Tuning a minibinder against UPF0250 protein D0C16_12075

The target is UPF0250 protein D0C16_12075 from Cellvibrionales, or possibly one domain of it. The site is mostly a face of β-strands, with neighbouring loops and the edge of a helix.

Target sequence: MSQQQPPKIEFPCENYPIKVMGDAVPELHSYVIEIMERHAPGFDQTRITVKESSKGSFRSLTVWITATGIDQLSAIHDDLRLNRMIKMVL

The 65-residue binder meets it with two helices and starts as: QEEEEEEELFEMLISTFIELLNAAGSIEEFEEAKIKIRSAFLDFLKNVKNPELRKKIEEFLAEIF

All structures and binding effects here are computed predictions, not measurements. Each mutant is built on and compared with the reference, the best design so far.

We begin with glutamate 5 to leucine and alanine 33 to leucine, and predicted affinity falls. In helix 1, Leu5 rests on target Phe58 just as the glutamate does, while position 33 in helix 2 makes no lasting contact either way. The added hydrophobic surface finds no new partner, and hydrogen bonds to target Tyr16 and Pro17 disappear.

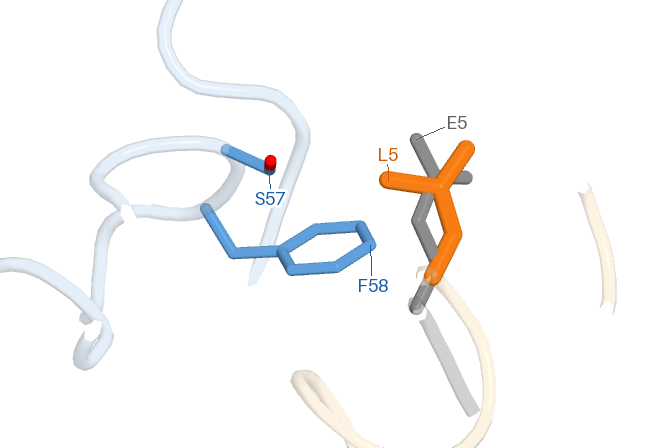
Glutamate 5 to leucine beside target Ser57 and Phe58, with the old side chain gray, the new one orange and target residues blue. The close-ups each come from a single predicted structure, whose polar contacts are dashed; the text goes by what most predictions agree on, which may be fewer bonds.

The next mutant combines glutamate 11 to serine with threonine 16 to tryptophan, both in helix 1; modelled binding is diminished. Trp16 keeps the threonine's contacts with target Lys19, Met21 and Leu90 and adds Val20, Ser60 and Met88, but Ser11 drops the hydrogen bond to target Ser54. Either that loss or the ring's bulk could be responsible.

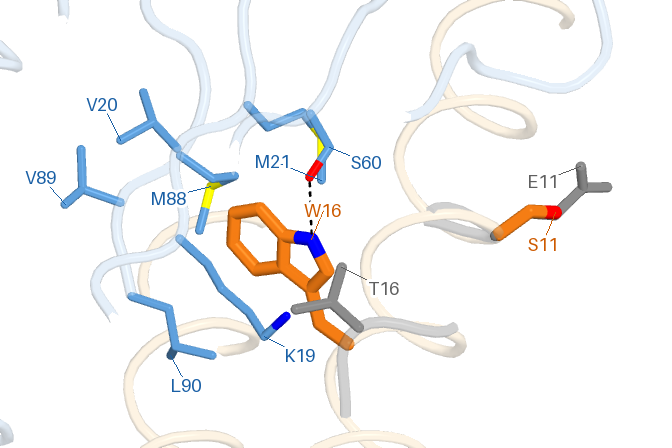
Threonine 16 to tryptophan and glutamate 11 to serine, with target Lys19, Met21, Ser60 and Leu90.

Methionine 12 to glutamine with phenylalanine 44 to methionine shows sharply reduced predicted binding, and the complex cannot be placed reliably. In the reference, binder Met12 nestles among target Met21, Glu52, Ser53, Phe58, Arg59 and Ser60, and binder Phe44 leans on target Met88. Burying a polar amide at 12 is plausibly costly, though the missing ring may matter too.

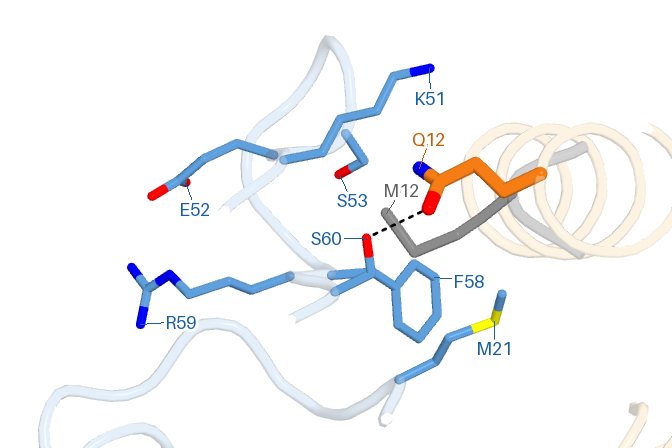
Methionine 12 to glutamine among target Met21, Phe58 and Ser60.

For leucine 9 to tyrosine with glutamate 28 to leucine, expected affinity drops. Tyr9 touches the same target Phe58 and Lys87 as the leucine, and Leu28 in helix 2 firms up a faint contact with target Lys8. The bonds to target Tyr16 and Pro17 vanish again, perhaps because the helices settle differently.

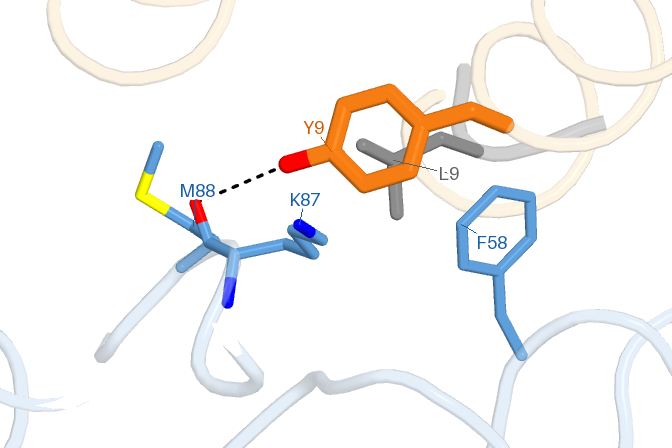
Leucine 9 to tyrosine near target Phe58, Lys87 and Met88.

With glutamate 19 to isoleucine and glutamate 31 to aspartate, computed binding weakens. Binder Glu19 forms salt bridges with target Lys19 and Lys51, which isoleucine only grazes, and the shorter Asp31 lets go of target Lys8. Leaving two lysines without their counter-charge is a likely cost.

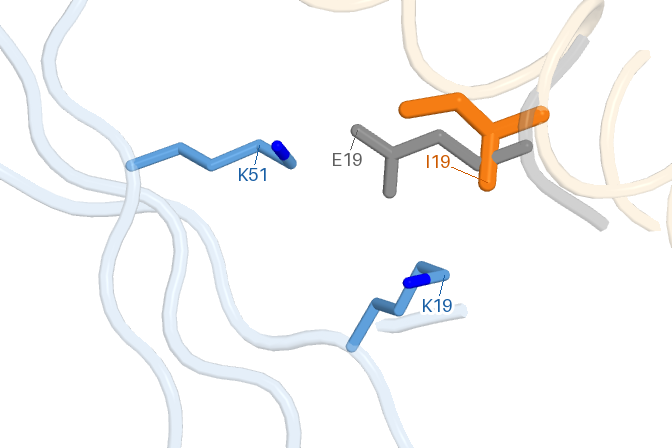
Glutamate 19 to isoleucine facing target Lys19 and Lys51.

Leucine 20 to valine with glutamate 32 to glutamine gives poorer predicted binding. Val20 still meets target Lys19, though with less hydrocarbon to offer. Gln32 gives up the glutamate's hydrogen bond to target Tyr16 and merely brushes Lys8. I cannot separate the two effects.

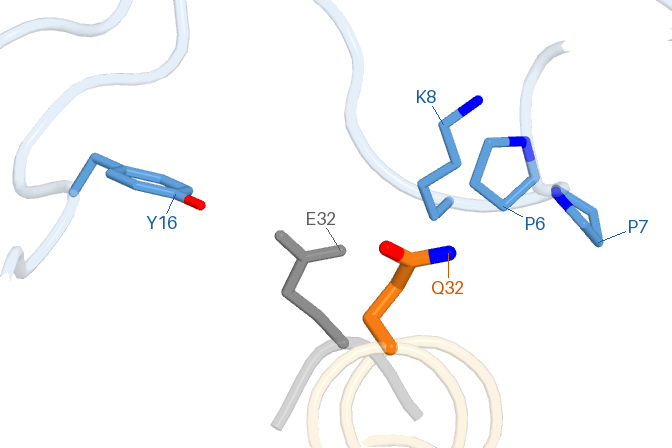
Glutamate 32 to glutamine near target Lys8 and Tyr16.

For methionine 12 to tyrosine with glutamate 32 to alanine, modelled affinity falls steeply. Tyr12 keeps most of the methionine's neighbours and hydrogen-bonds to target Ser60 and the Lys51 backbone. However, Ala32 loses target Tyr16, and binder Leu20 and Lys36 also shed contacts. The rigid ring may be prying the interface apart.

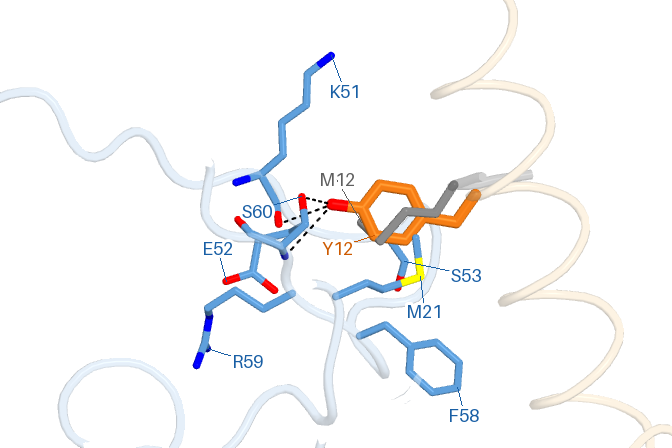
Methionine 12 to tyrosine with target Met21, Lys51, Phe58 and Ser60.

The following mutant carries threonine 16 to asparagine and glutamate 32 to tyrosine; predicted binding is enhanced. Asn16 trades packing against target Met21 and Leu90 for hydrogen bonds to Lys51 and Ser60, polar partners well suited to a small amide. Tyr32 lies against target Ile9 and Tyr16, replacing a hydrogen bond with packing. Either could contribute, and both enter the new reference.

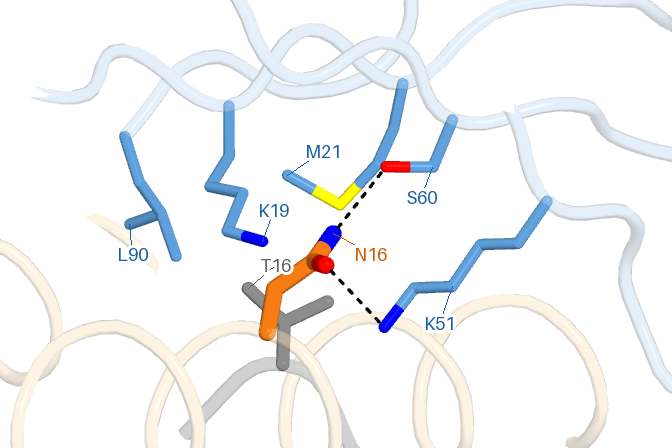
Threonine 16 to asparagine with target Lys19, Lys51 and Ser60.

Glutamate 11 to tyrosine with leucine 20 to phenylalanine shows reduced computed binding. Phe20 covers the same target Pro17, Lys19 and Leu90 that the leucine now reaches, so its size brings no new partner. Tyr11, like the earlier serine, forfeits the bond to target Ser54.

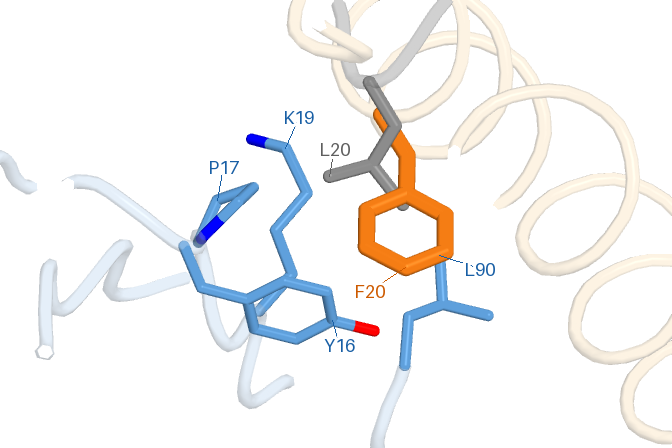
Leucine 20 to phenylalanine against target Pro17, Lys19 and Leu90.

For leucine 20 to alanine with glutamate 28 to arginine, expected affinity declines. Ala20 is too short to hold any of the leucine's three partners. Arg28 exchanges packing on target Lys8 and Ile9 for a hydrogen bond to the Lys8 backbone, which apparently does not compensate.

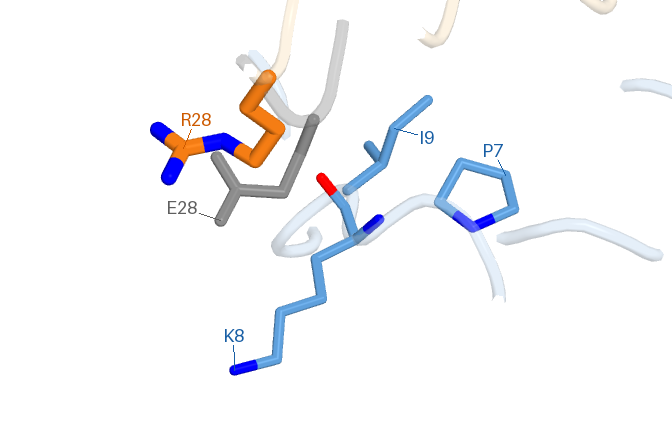
Glutamate 28 to arginine beside target Pro7, Lys8 and Ile9.

With phenylalanine 17 to methionine and glutamate 29 to aspartate, predicted binding is roughly preserved. Either side chain at 17 only skims target Leu90, and Asp29 loosens the contact with target Ile9. Both positions seem peripheral, and the reference stays as it is.

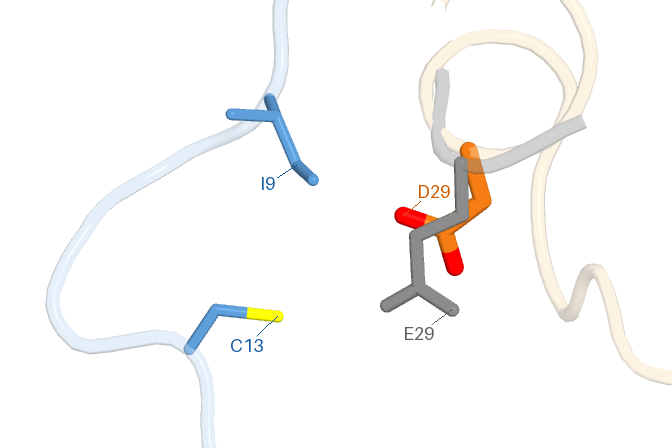
Glutamate 29 to aspartate near target Ile9 and Cys13.

Methionine 12 to tyrosine, now paired with glutamate 28 to arginine, shows greatly reduced modelled binding. Tyr12 again bonds to target Lys51 and Ser60, but binder Glu11 loses target Ser54, and Arg28 hardly engages the loop around target Lys8. The arginine accompanied a smaller loss before, so I suspect the tyrosine.

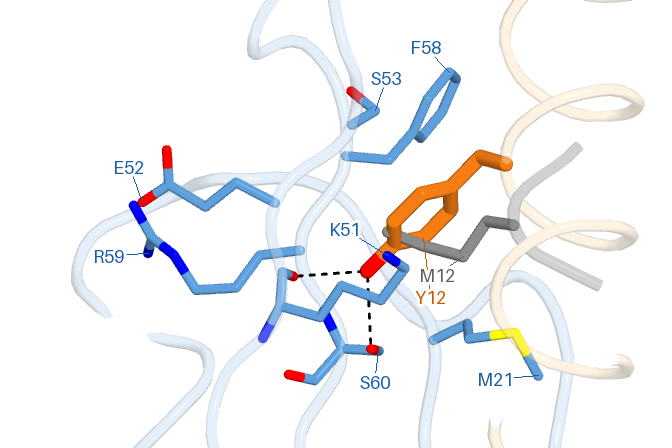
Methionine 12 to tyrosine amid target Met21, Lys51, Ser53 and Ser60.

For asparagine 16 to arginine with glutamate 28 to serine, predicted affinity plunges, and no trustworthy pose emerges. The edits replace the amide that bonds to target Lys51 and Ser60 and shorten the side chain touching Lys8 and Ile9. A long cation beside target Lys19 and Lys51 would probably be both crowded and repelled.

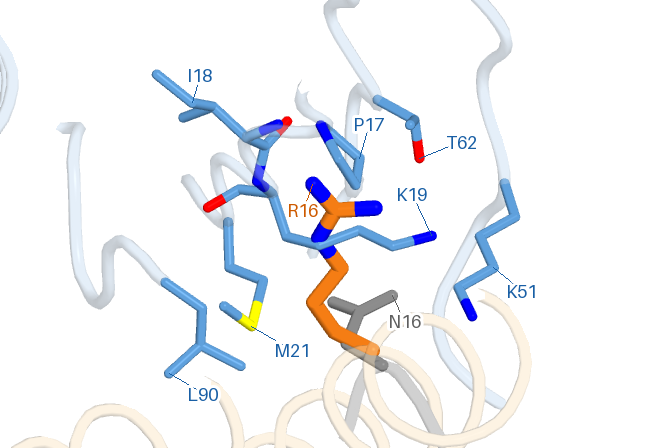
Asparagine 16 to arginine, overlaid on the reference pose, near target Lys19, Met21 and Lys51.

With asparagine 16 to alanine and glutamate 19 to arginine, computed binding is severely diminished. Ala16 cannot make the amide's hydrogen bonds, and Arg19 puts positive charge against target Lys19 and Lys51 where there were salt bridges. Both changes plausibly hurt the same polar patch.

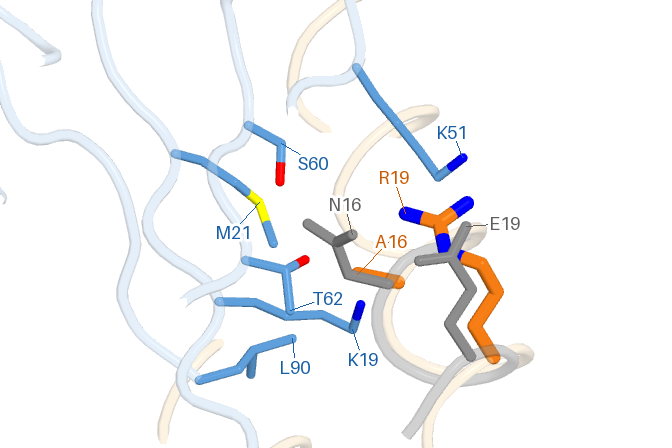
Asparagine 16 to alanine and glutamate 19 to arginine, with target Lys19, Lys51 and Ser60.

Leucine 9 to methionine with tyrosine 32 to alanine shows improved predicted binding. Flexible Met9 retains target Phe58, Lys87 and Met88 and also reaches Met21. Ala32 keeps target Ile9 but releases Tyr16, while binder Lys36 now bonds to the backbone of target Pro17 and Leu90, and binder Asn16 adds a bond to target Lys19. The ring at 32 appears dispensable, though neither edit is tested alone. Both pass into the reference.

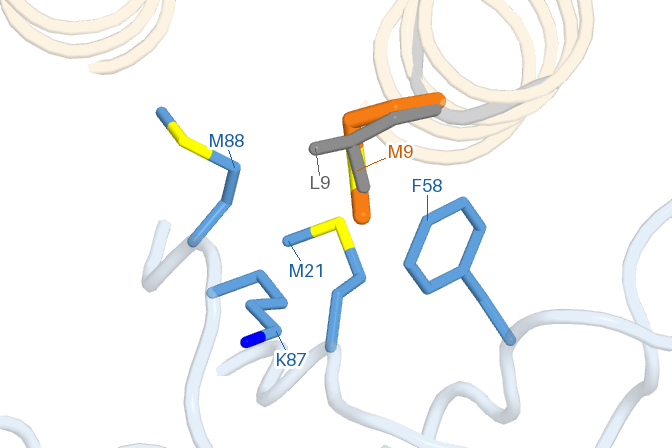
Leucine 9 to methionine among target Met21, Phe58, Lys87 and Met88.

For methionine 12 to phenylalanine with alanine 33 to leucine, expected affinity falls heavily. Phe12 keeps the methionine's neighbours and adds target Lys51, but binder Met9 loses target Met21 and Met88. Leu33 still makes no stable contact. As with tyrosine, a ring at 12 may unseat its neighbours.

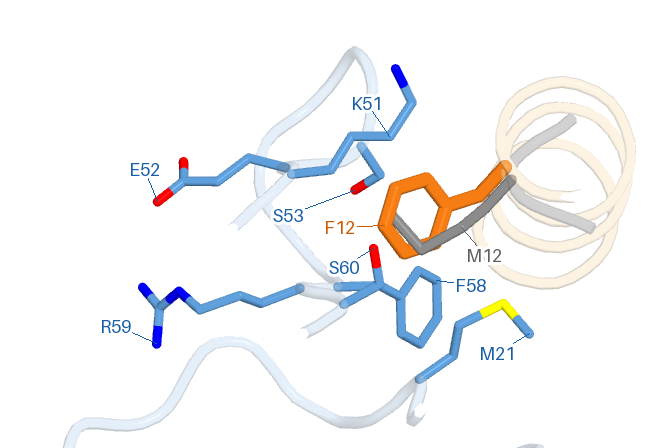
Methionine 12 to phenylalanine with target Met21, Lys51 and Phe58.

The best design overall therefore carries leucine 9 to methionine, threonine 16 to asparagine and glutamate 32 to alanine. It is predicted to bind far better than the start, with a confidently modelled interface.

Final sequence: QEEEEEEEMFEMLISNFIELLNAAGSIEEFEAAKIKIRSAFLDFLKNVKNPELRKKIEEFLAEIF

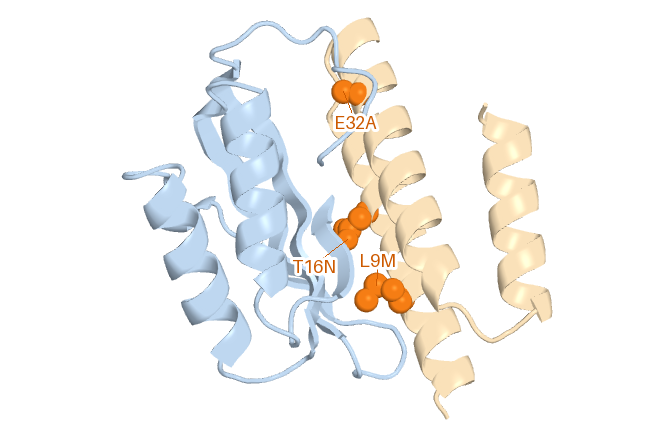
The final complex, target pale blue and binder pale orange, with side chains that differ from the start as orange spheres.

The predictions favor a binder whose first helix lays flexible, nonpolar side chains, Met9, Met12 and Leu13, over target Met21, Phe58 and Met88. Next to these they favor a small amide at 16 and an acid at 19 for target Lys19, Lys51 and Ser60, and a medium-sized leucine at 20. Binder Glu11 and the untested Glu8 hydrogen-bond to the target loop from Ser53 to Ser57. On helix 2, alanine suffices at 32, while Lys36 holds the target backbone, Asp43 pairs with target Arg81 and Phe44 covers target Met88, although these last three roles rest mainly on the models' contacts.

Since every mutant has two edits, these preferences remain inferences. The predictions argue most strongly against rings or glutamine at 12 and positive charge at 16 or 19. They also discourage extra bulk for its own sake, since touching more of this target often fails to improve modelled binding.